A phenylalanine on one strand of the target, a YokE-like PH domain-containing protein from Bacillaceae, met three loops of the starting antibody Fv at once.

Target sequence: MGQRRDLKELSMYLEEDERIFLYVQSKLDERNGILGVTQNRILFTHKPLMKPAYLDTTSYDSIDYILYTEGTGEGELSIHMNNGDIKYVTSHRLIHLKGVSDIVRMFVNNHQRDLLFRNTFNRKQLLE

Starting design: VH: EVQLVQSGAEVKKPGSSVKVSCKASGYTSSDYAISWVRQAPGQGLEWMGEIHELLGTTYYAQKFQGRVTITADESTSTAYMELSSLRSEDTAVYYCARNLEGFVLILFYWGQGTLVTVSS VL: NFMLTQPHSVSESPGKTVTISCTRSSGSIGDYFVQWYQQRPGSAPTTVIYRDDERPSGVPDRFSGSIDSSSNSASLTISGLKTEDEADYYCQSIDVDLFSAVFGGGTKLTVL

Computed backbone of the complex, before any changes:
């Protein structure tokens, strides 16, 4: 019930060309909701029945590194930000949360390679 | 247990259209992405597109843009793929596949396939 | 746009080990997860590996997947080959920019 509201809310924040590759029911810093992973960012939203939606976003440019650990029946993803802050995501959906860790690493790597490629070619002759 | 049941085989003439259905059992199809994949006789697998009704997303492979339409009906838990302007090279088995829960483009459960024969 | 290249056919004797390669032509094989599908003659595909190296429930542990970044490839390894493993095998990844699934050309495995 609440998962369907959270998922619908998540889709409303997507930009025109933004696509969700994975979503998972989770907690972000003790708040229940849905975490979504796109090619550009991590989104977390919760839509209570009679209250304003909660939205948190984390761009890949703001991430220093992530760590994934598993306890009994629950996984934890810690997102270590460039500014020193840490966001904690937990879920009993272990396969999905591990998937978030894997996908976020892939997208962070893609952004870094993409930025390096553009900077290198912008300093040299343009490709024809 | 997840089951995807597709509509029966069809014989079509060039220039016509075909609409294949994929009915999900044991869950609602709107909660998961459904992909369509085809396989011509003796050939490999070719992704056509996908829909996730709840997320409001529909994507098509470039090759099929303008000829394929993928839709879903939540009330019947059924997804549809319609291919227009049929040619003989569209003769193939058409599969629906449900993506892994929470993921897109990870094809996990497959329908039985629907043979579409395009002949003059 | 990229292609995933697989050998057209491989063969090996029962009880032996075979490895089927899947090489990405441009961009990185690590850009998204790689899946492997098995298709027996006359049947729909079934998923034997997802997310590079994970097995669905019911798939024997003699099936394994791996990624080699240096050769820009994924591999499916089947140990302890059985005659029932004779099938076509397809790798699949995603073109992230086009949001499209990309399949390899398929490999026919023969168990002699």
């Amino acid at each position: 019930m609440g998962q369907r509201r959270d998922l619908k809310e998540l889709s409303m924040y997507l930009e025109e060309d933004e696509r969700i590759f994975l979503y998972v029911q989770s907690k972000l810093d003790e708040r229940n909701g849905i975490l979504g992973v796109t090619q550009n960012r991590i989104l977390f939203t919760h839509k209570p029945l009679m209250k304003p939606a909660y939205l948190d976003t984390t761009s890949y440019d703001s991430i220093d590194y992530i760590l994934y650990t598993e306890g009994t029946g629950e996984g934890e993803l810690s997102i270590h930000m460039n500014n020193g802050d840490i966001k904690y995501v937990t879920s009993h959906r272990l396969i999905h949360l591990k998937g978030v860790s894997d996908i976020v690493r892939m997208f962070v790597n893609n952004h870094q390679r993409d930025l390096l490629f553009r900077n290198t070619f912008n300093r040299k002759q343009l490709l024809e | 247990e997840v089951q995807l049941v597709q509509s029966g085989a069809e014989v079509k003439k060039p220039g016509s259209s075909v609409k294949v259905s994929c009915k999900a059992s044991g869950y609602t199809s709107s909660d998961y992405a459904i992909s369509w994949v085809r396989q011509a006789p003796g050939q490999g697998l070719e992704w056509m597109g996908e829909i996730h009704e709840l997320l409001g997303t529909t994507y098509y492979a470039q090759k099929f843009q303008g000829r394929v339409t993928i839709t879903a009906d939540e009330s019947t838990s059924t997804a549809y793929m319609e291919l227009s302007s049929l040619r003989s090279e569209d003769t193939a088995v058409y599969y629906c596949a449900r993506n892994l829960e929470g993921f897109v483009l990870i094809l996990f459960y497959w329908g039985q396939g629907t043979l579409v024969t395009v002949s003059s | 746009n990229f292609m995933l290249t697989q050998p057209h056919s491989v063969s090996e004797s029962p009880g032996k080990t075979v490895t089927i390669s899947c090489t990405r032509s441009s961009g990185s094989i690590g850009d998204y997860f790689v899946q492997w599908y098995q298709q027996r003659p006359g049947s729909a595909p079934t998923t034997v590996i997802y997310r590079d190296d994970e097995r669905p429930s019911g798939v024997p542990d003699r099936f394994s997947g791996s990624i080699d970044s240096s050769s820009n490839s994924a591999s499916l390894t089947i140990s302890g080959l059985k005659t029932e493993d004779e099938a076509d095998y397809y790798c699949q990844s995603i073109d992230v920019d086009l949001f499209s699934a990309v399949f390899g050309g398929g490999t026919k495995l023969t168990v002699l």

Nothing was tested at the bench; all structures and outcomes were computed. Residues are numbered sequentially along each chain, and those without a chain label belong to the target. The phenylalanine, F21, shared its strand with L22 and Y23, flanked by helices carrying R4 and L7 on one side and D102, I103 and M106 on the other.

## Round 1

Heavy-chain D31→M/G102→T was combined with light-chain Y32→F/F33→L. Both original heavy-chain residues hydrogen-bonded to Y23 through their backbones; light-chain Y32 touched F21 and I103, and light-chain F33 touched D102, I103 and M106. The variant ranked lower than the starting design, which remained the current lead. It could not be placed reliably on the target, leaving the cause unresolved.

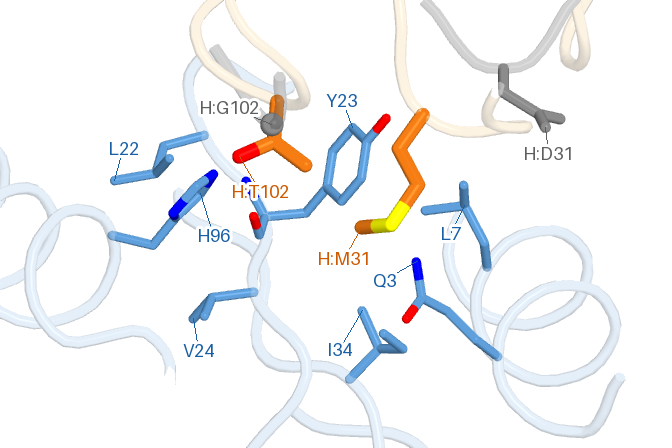
Heavy-chain D31→M/G102→T overlaid on the earlier pose near Y23 and H96, with old side chains gray, new ones orange and target residues blue. These views use one predicted model apiece and draw its polar contacts as dashes; some don't hold up in repeat predictions, and the text doesn't count them.

## Round 2

Heavy-chain G102→L changed only the glycine whose backbone paired with that of Y23. Predicted affinity fell sharply. No dependable binding geometry emerged, but a branched, nonpolar side chain may fit poorly where two backbones come so close.

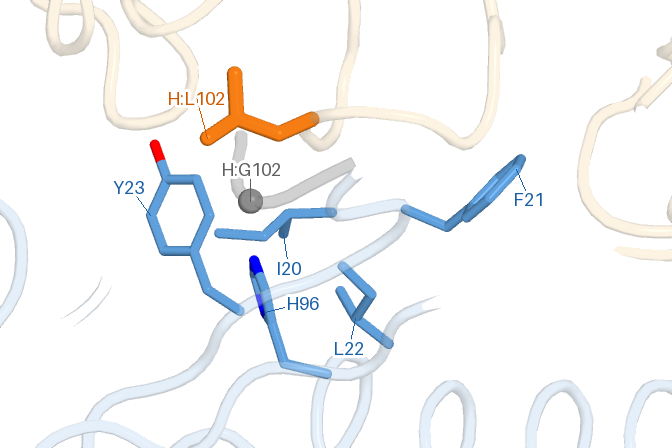
Heavy-chain G102→L overlaid on the earlier pose beside L22, Y23 and H96.

## Round 3

Light-chain S28→D replaced a CDR-L1 serine that only grazed R113. The ranking was essentially unchanged, and serine was kept. The aspartate stayed equally peripheral, forming no salt bridge despite its complementary charge.

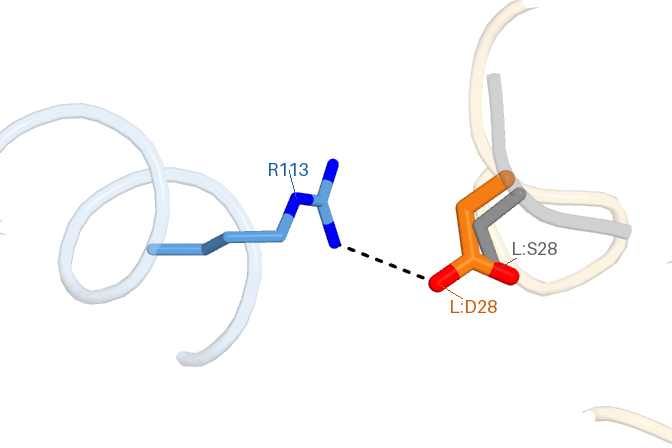
Light-chain S28→D near R113.

## Round 4

Light-chain F99→W enlarged a CDR-L3 ring resting against R19 and F21. This replacement was expected to reduce affinity and was dropped. Tryptophan retained both contacts and also reached I20, so the contacts alone did not explain the decline.

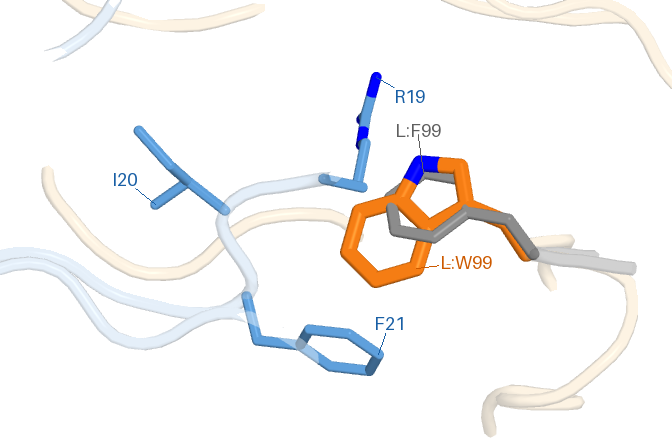
Light-chain F99→W with R19, I20 and F21.

## Round 5

Light-chain F33→Y added a hydroxyl to the CDR-L1 ring lying against D102, I103 and M106. Predicted affinity rose substantially, and the variant became the current lead. Tyrosine preserved the packing and hydrogen-bonded to D102, probably helping by giving that carboxylate a polar partner. A close approach between two positive residues, light-chain R51 and target K98, also disappeared.

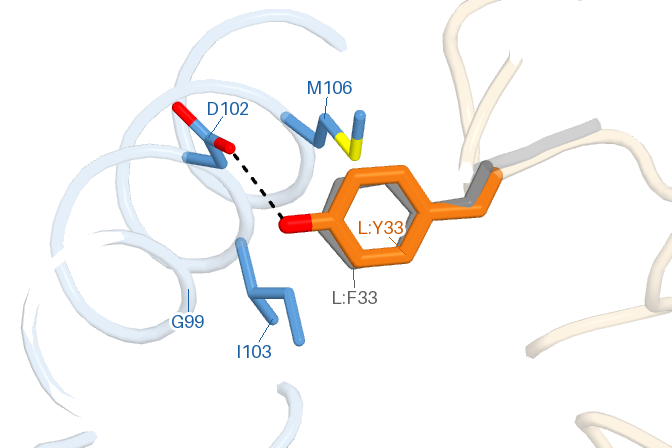
Light-chain F33→Y beside D102, I103 and M106.

## Round 6

Heavy-chain S30→Y/L55→V/G102→T accompanied light-chain G30→A. In the current lead, heavy-chain S30 hydrogen-bonded to R4, heavy-chain L55 contacted L7, S11, I20 and Y23, and heavy-chain G102 paired with Y23; light-chain G30 brushed M106. The combination ranked far lower and was discarded.

The bond to R4 vanished, valine reached only L7, and heavy-chain E101 and F103 lost contact with H96, the latter also with I103. Threonine did pack against Y23 and bond to its backbone. The scattered losses probably outweighed this, though no single replacement could be blamed.

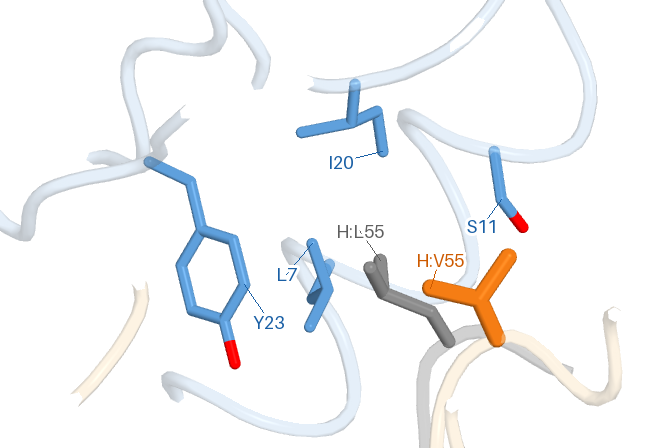
Heavy-chain L55→V with L7, S11, I20 and Y23.

## Round 7

Light-chain Y33→P removed the ring that bonded to D102 and covered I103 and M106. By the model, this variant was less likely to bind, so tyrosine stayed. Proline made no lasting target contact, and heavy-chain F103 parted from I103, suggesting that the tyrosine also supported neighbouring packing.

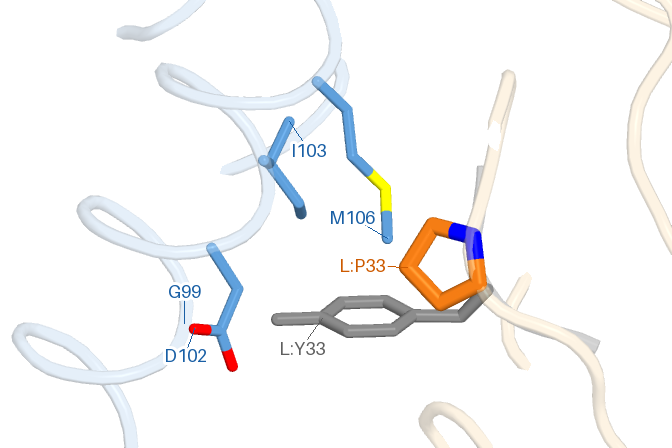
Light-chain Y33→P opposite D102, I103 and M106.

## Round 8

Heavy-chain V104→M altered a CDR-H3 residue that met F21 through both packing and a backbone hydrogen bond. The variant ranked higher and became the current lead, retaining light-chain Y33. Methionine kept both interactions and extended to Y23; its longer, flexible side chain apparently spanned the two aromatic residues better.

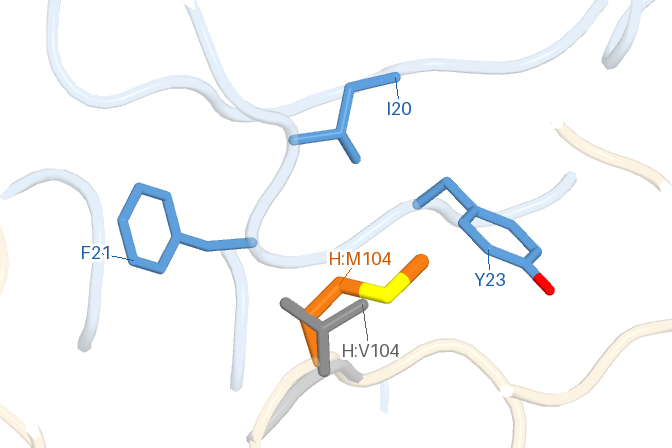
Heavy-chain V104→M alongside I20, F21 and Y23.

## Round 9

Heavy-chain Y59→H shrank a CDR-H2 ring that leaned on R19. Predicted affinity held about level, and the replacement was not retained. Histidine kept the packing and added a hydrogen bond to R19. Elsewhere, a salt bridge to R93 and a contact with I95 appeared, while heavy-chain M104 lost Y23, possibly offsetting the gains.

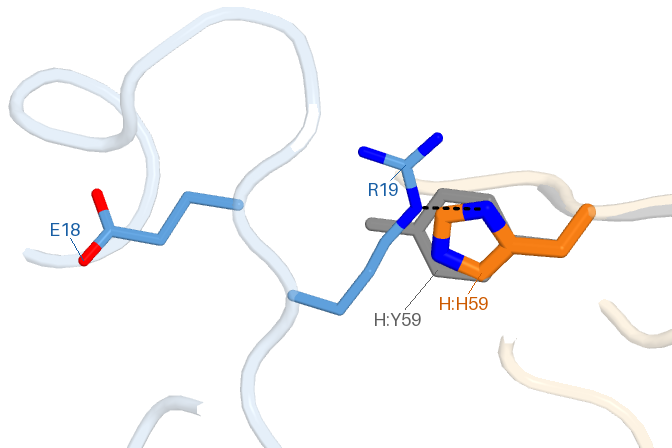
Heavy-chain Y59→H next to E18 and R19.

## Round 10

Heavy-chain F103→I was paired with light-chain D31→T/Y33→A/I94→L. The phenylalanine sat among L22, H96, G99 and I103. On the light chain, the aspartate formed a salt bridge with R113, the tyrosine engaged D102, I103 and M106, and the isoleucine touched F21. Predicted affinity fell, leaving the current lead in place.

Heavy-chain I103 reached only L22 and H96, threonine traded the salt bridge for contact with M106, and alanine disengaged, while leucine still met F21. Thinner coverage of the D102 helix plausibly outweighed new polar contacts elsewhere, but individual effects were not separable.

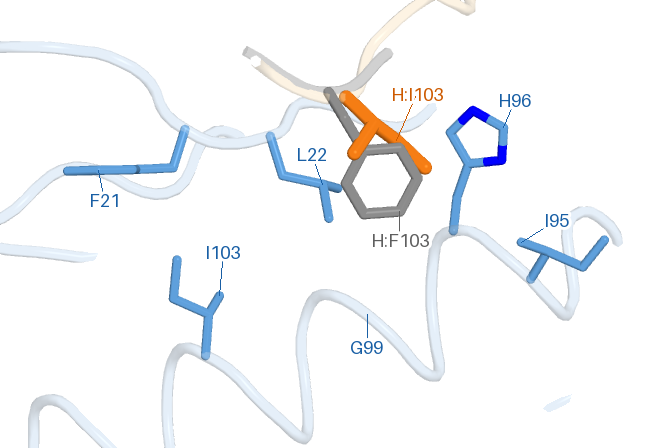
Heavy-chain F103→I among target L22, H96, G99 and I103.

## Round 11

Light-chain D53→S removed a charge from a CDR-L2 position with no persistent target contact. The variant ranked about level with the current lead and was set aside. Serine likewise stayed clear of the target, consistent with a position outside the interface.

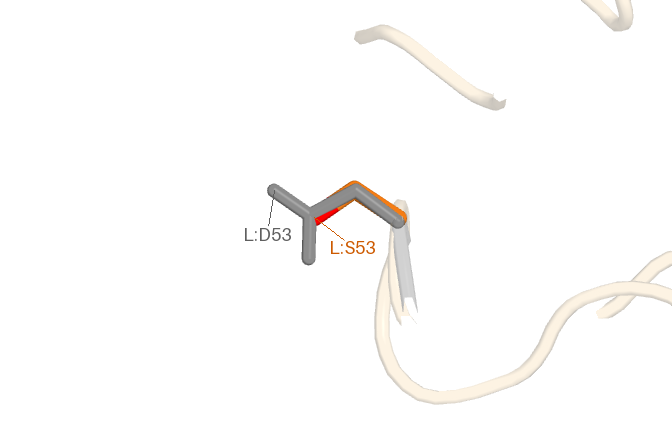
Light-chain D53→S, with no target residue close enough to show.

## Round 12

Light-chain V96→M lengthened a CDR-L3 side chain touching F21 and F107. Little change in affinity was expected, and valine remained. Methionine met the same two rings, suggesting that valine already reached far enough. Elsewhere, the shifts included salt bridges gained at R4 and R93 and one lost at R113.

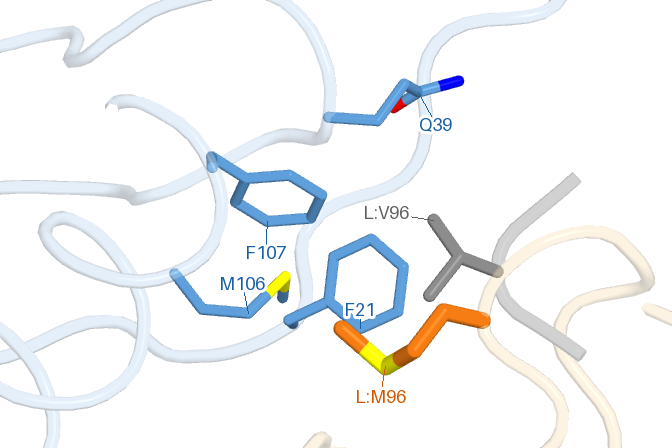
Light-chain V96→M against F21 and F107.

## Round 13

Heavy-chain Y32→R/L54→F/G102→N came with light-chain Y32→M. The heavy-chain tyrosine had no stable target contact, the leucine touched R4 and L7, and the glycine paired with Y23; the light-chain tyrosine lay on F21 and I103. Together the replacements were expected to enhance affinity, and all passed into the current lead.

Asparagine preserved the backbone pairing, added a hydrogen bond to the Y23 backbone and packed against Y23 and H96. Phenylalanine additionally reached K8, methionine maintained the tyrosine's contacts, and arginine only skimmed Y23. Heavy-chain E101 gained a salt bridge to R93, although heavy-chain L55 and F103 lost some contacts. A polar amide may suit the strand better than leucine's similarly sized hydrocarbon, but no replacement's contribution to the gain was isolated.

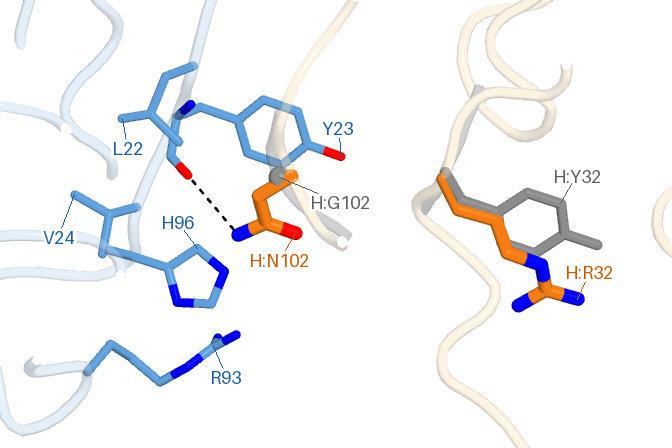
Heavy-chain Y32→R/G102→N near Y23, R93 and H96.

## Round 14

Light-chain M32→F put a ring in place of the methionine touching F21 and I103. By the model, binding was about as likely as before, and methionine was kept. Phenylalanine also reached F107, while light-chain I94 lost F21; the position appeared to accept either hydrophobic shape.

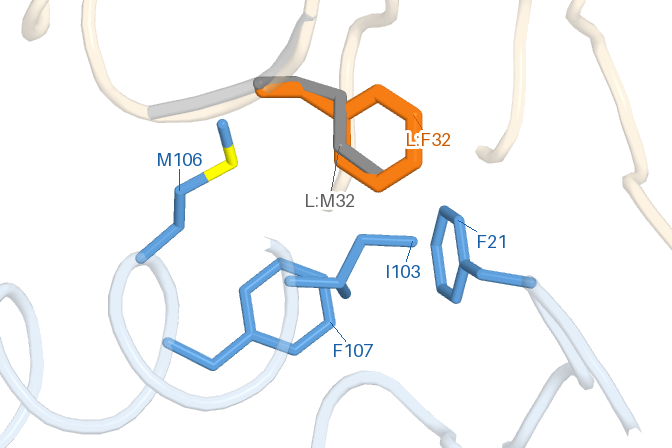
Light-chain M32→F with F21, I103, M106 and F107.

## The top-ranked design and the target's preferences

The round 13 variant ranked highest, far above the start. It carried heavy-chain Y32→R/L54→F/G102→N/V104→M and light-chain Y32→M/F33→Y, and its interface was modelled with confidence.

Final design: VH: EVQLVQSGAEVKKPGSSVKVSCKASGYTSSDRAISWVRQAPGQGLEWMGEIHEFLGTTYYAQKFQGRVTITADESTSTAYMELSSLRSEDTAVYYCARNLENFMLILFYWGQGTLVTVSS VL: NFMLTQPHSVSESPGKTVTISCTRSSGSIGDMYVQWYQQRPGSAPTTVIYRDDERPSGVPDRFSGSIDSSSNSASLTISGLKTEDEADYYCQSIDVDLFSAVFGGGTKLTVL

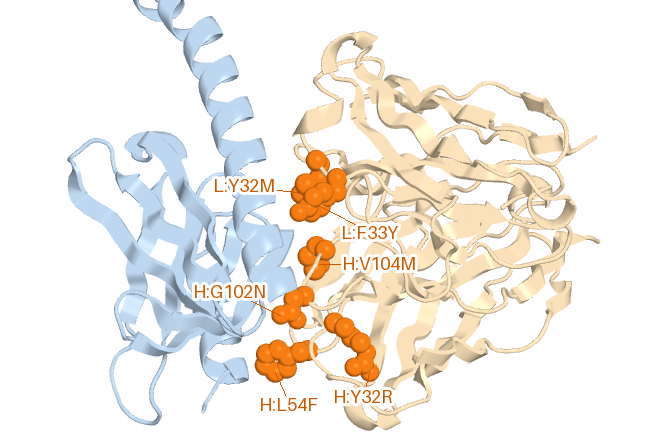
The final complex, with the target pale blue, the binder pale orange and side chains differing from the start as orange spheres.

The predictions favored a CDR-H3 paired with the backbone of the F21–Y23 strand: glycine or asparagine at heavy-chain 102, phenylalanine at heavy-chain 103 against L22, H96 and I103, and methionine at heavy-chain 104. The clearest single preference was tyrosine at light-chain 33, combining helix packing with a hydrogen bond to D102. Hydrophobic side chains at light-chain 32, 94, 96 and 99 surrounded F21, those at heavy-chain 54 and 55 covered L7, and acidic residues met R4, R93 and R113.

The predictions disfavored leucine at heavy-chain 102, proline at light-chain 33 and tryptophan at light-chain 99. Threonine at heavy-chain 102, smaller residues at heavy-chain 55 and 103, and leucine or alanine at light-chain 33 also warranted caution, though the evidence against them came only from combined replacements.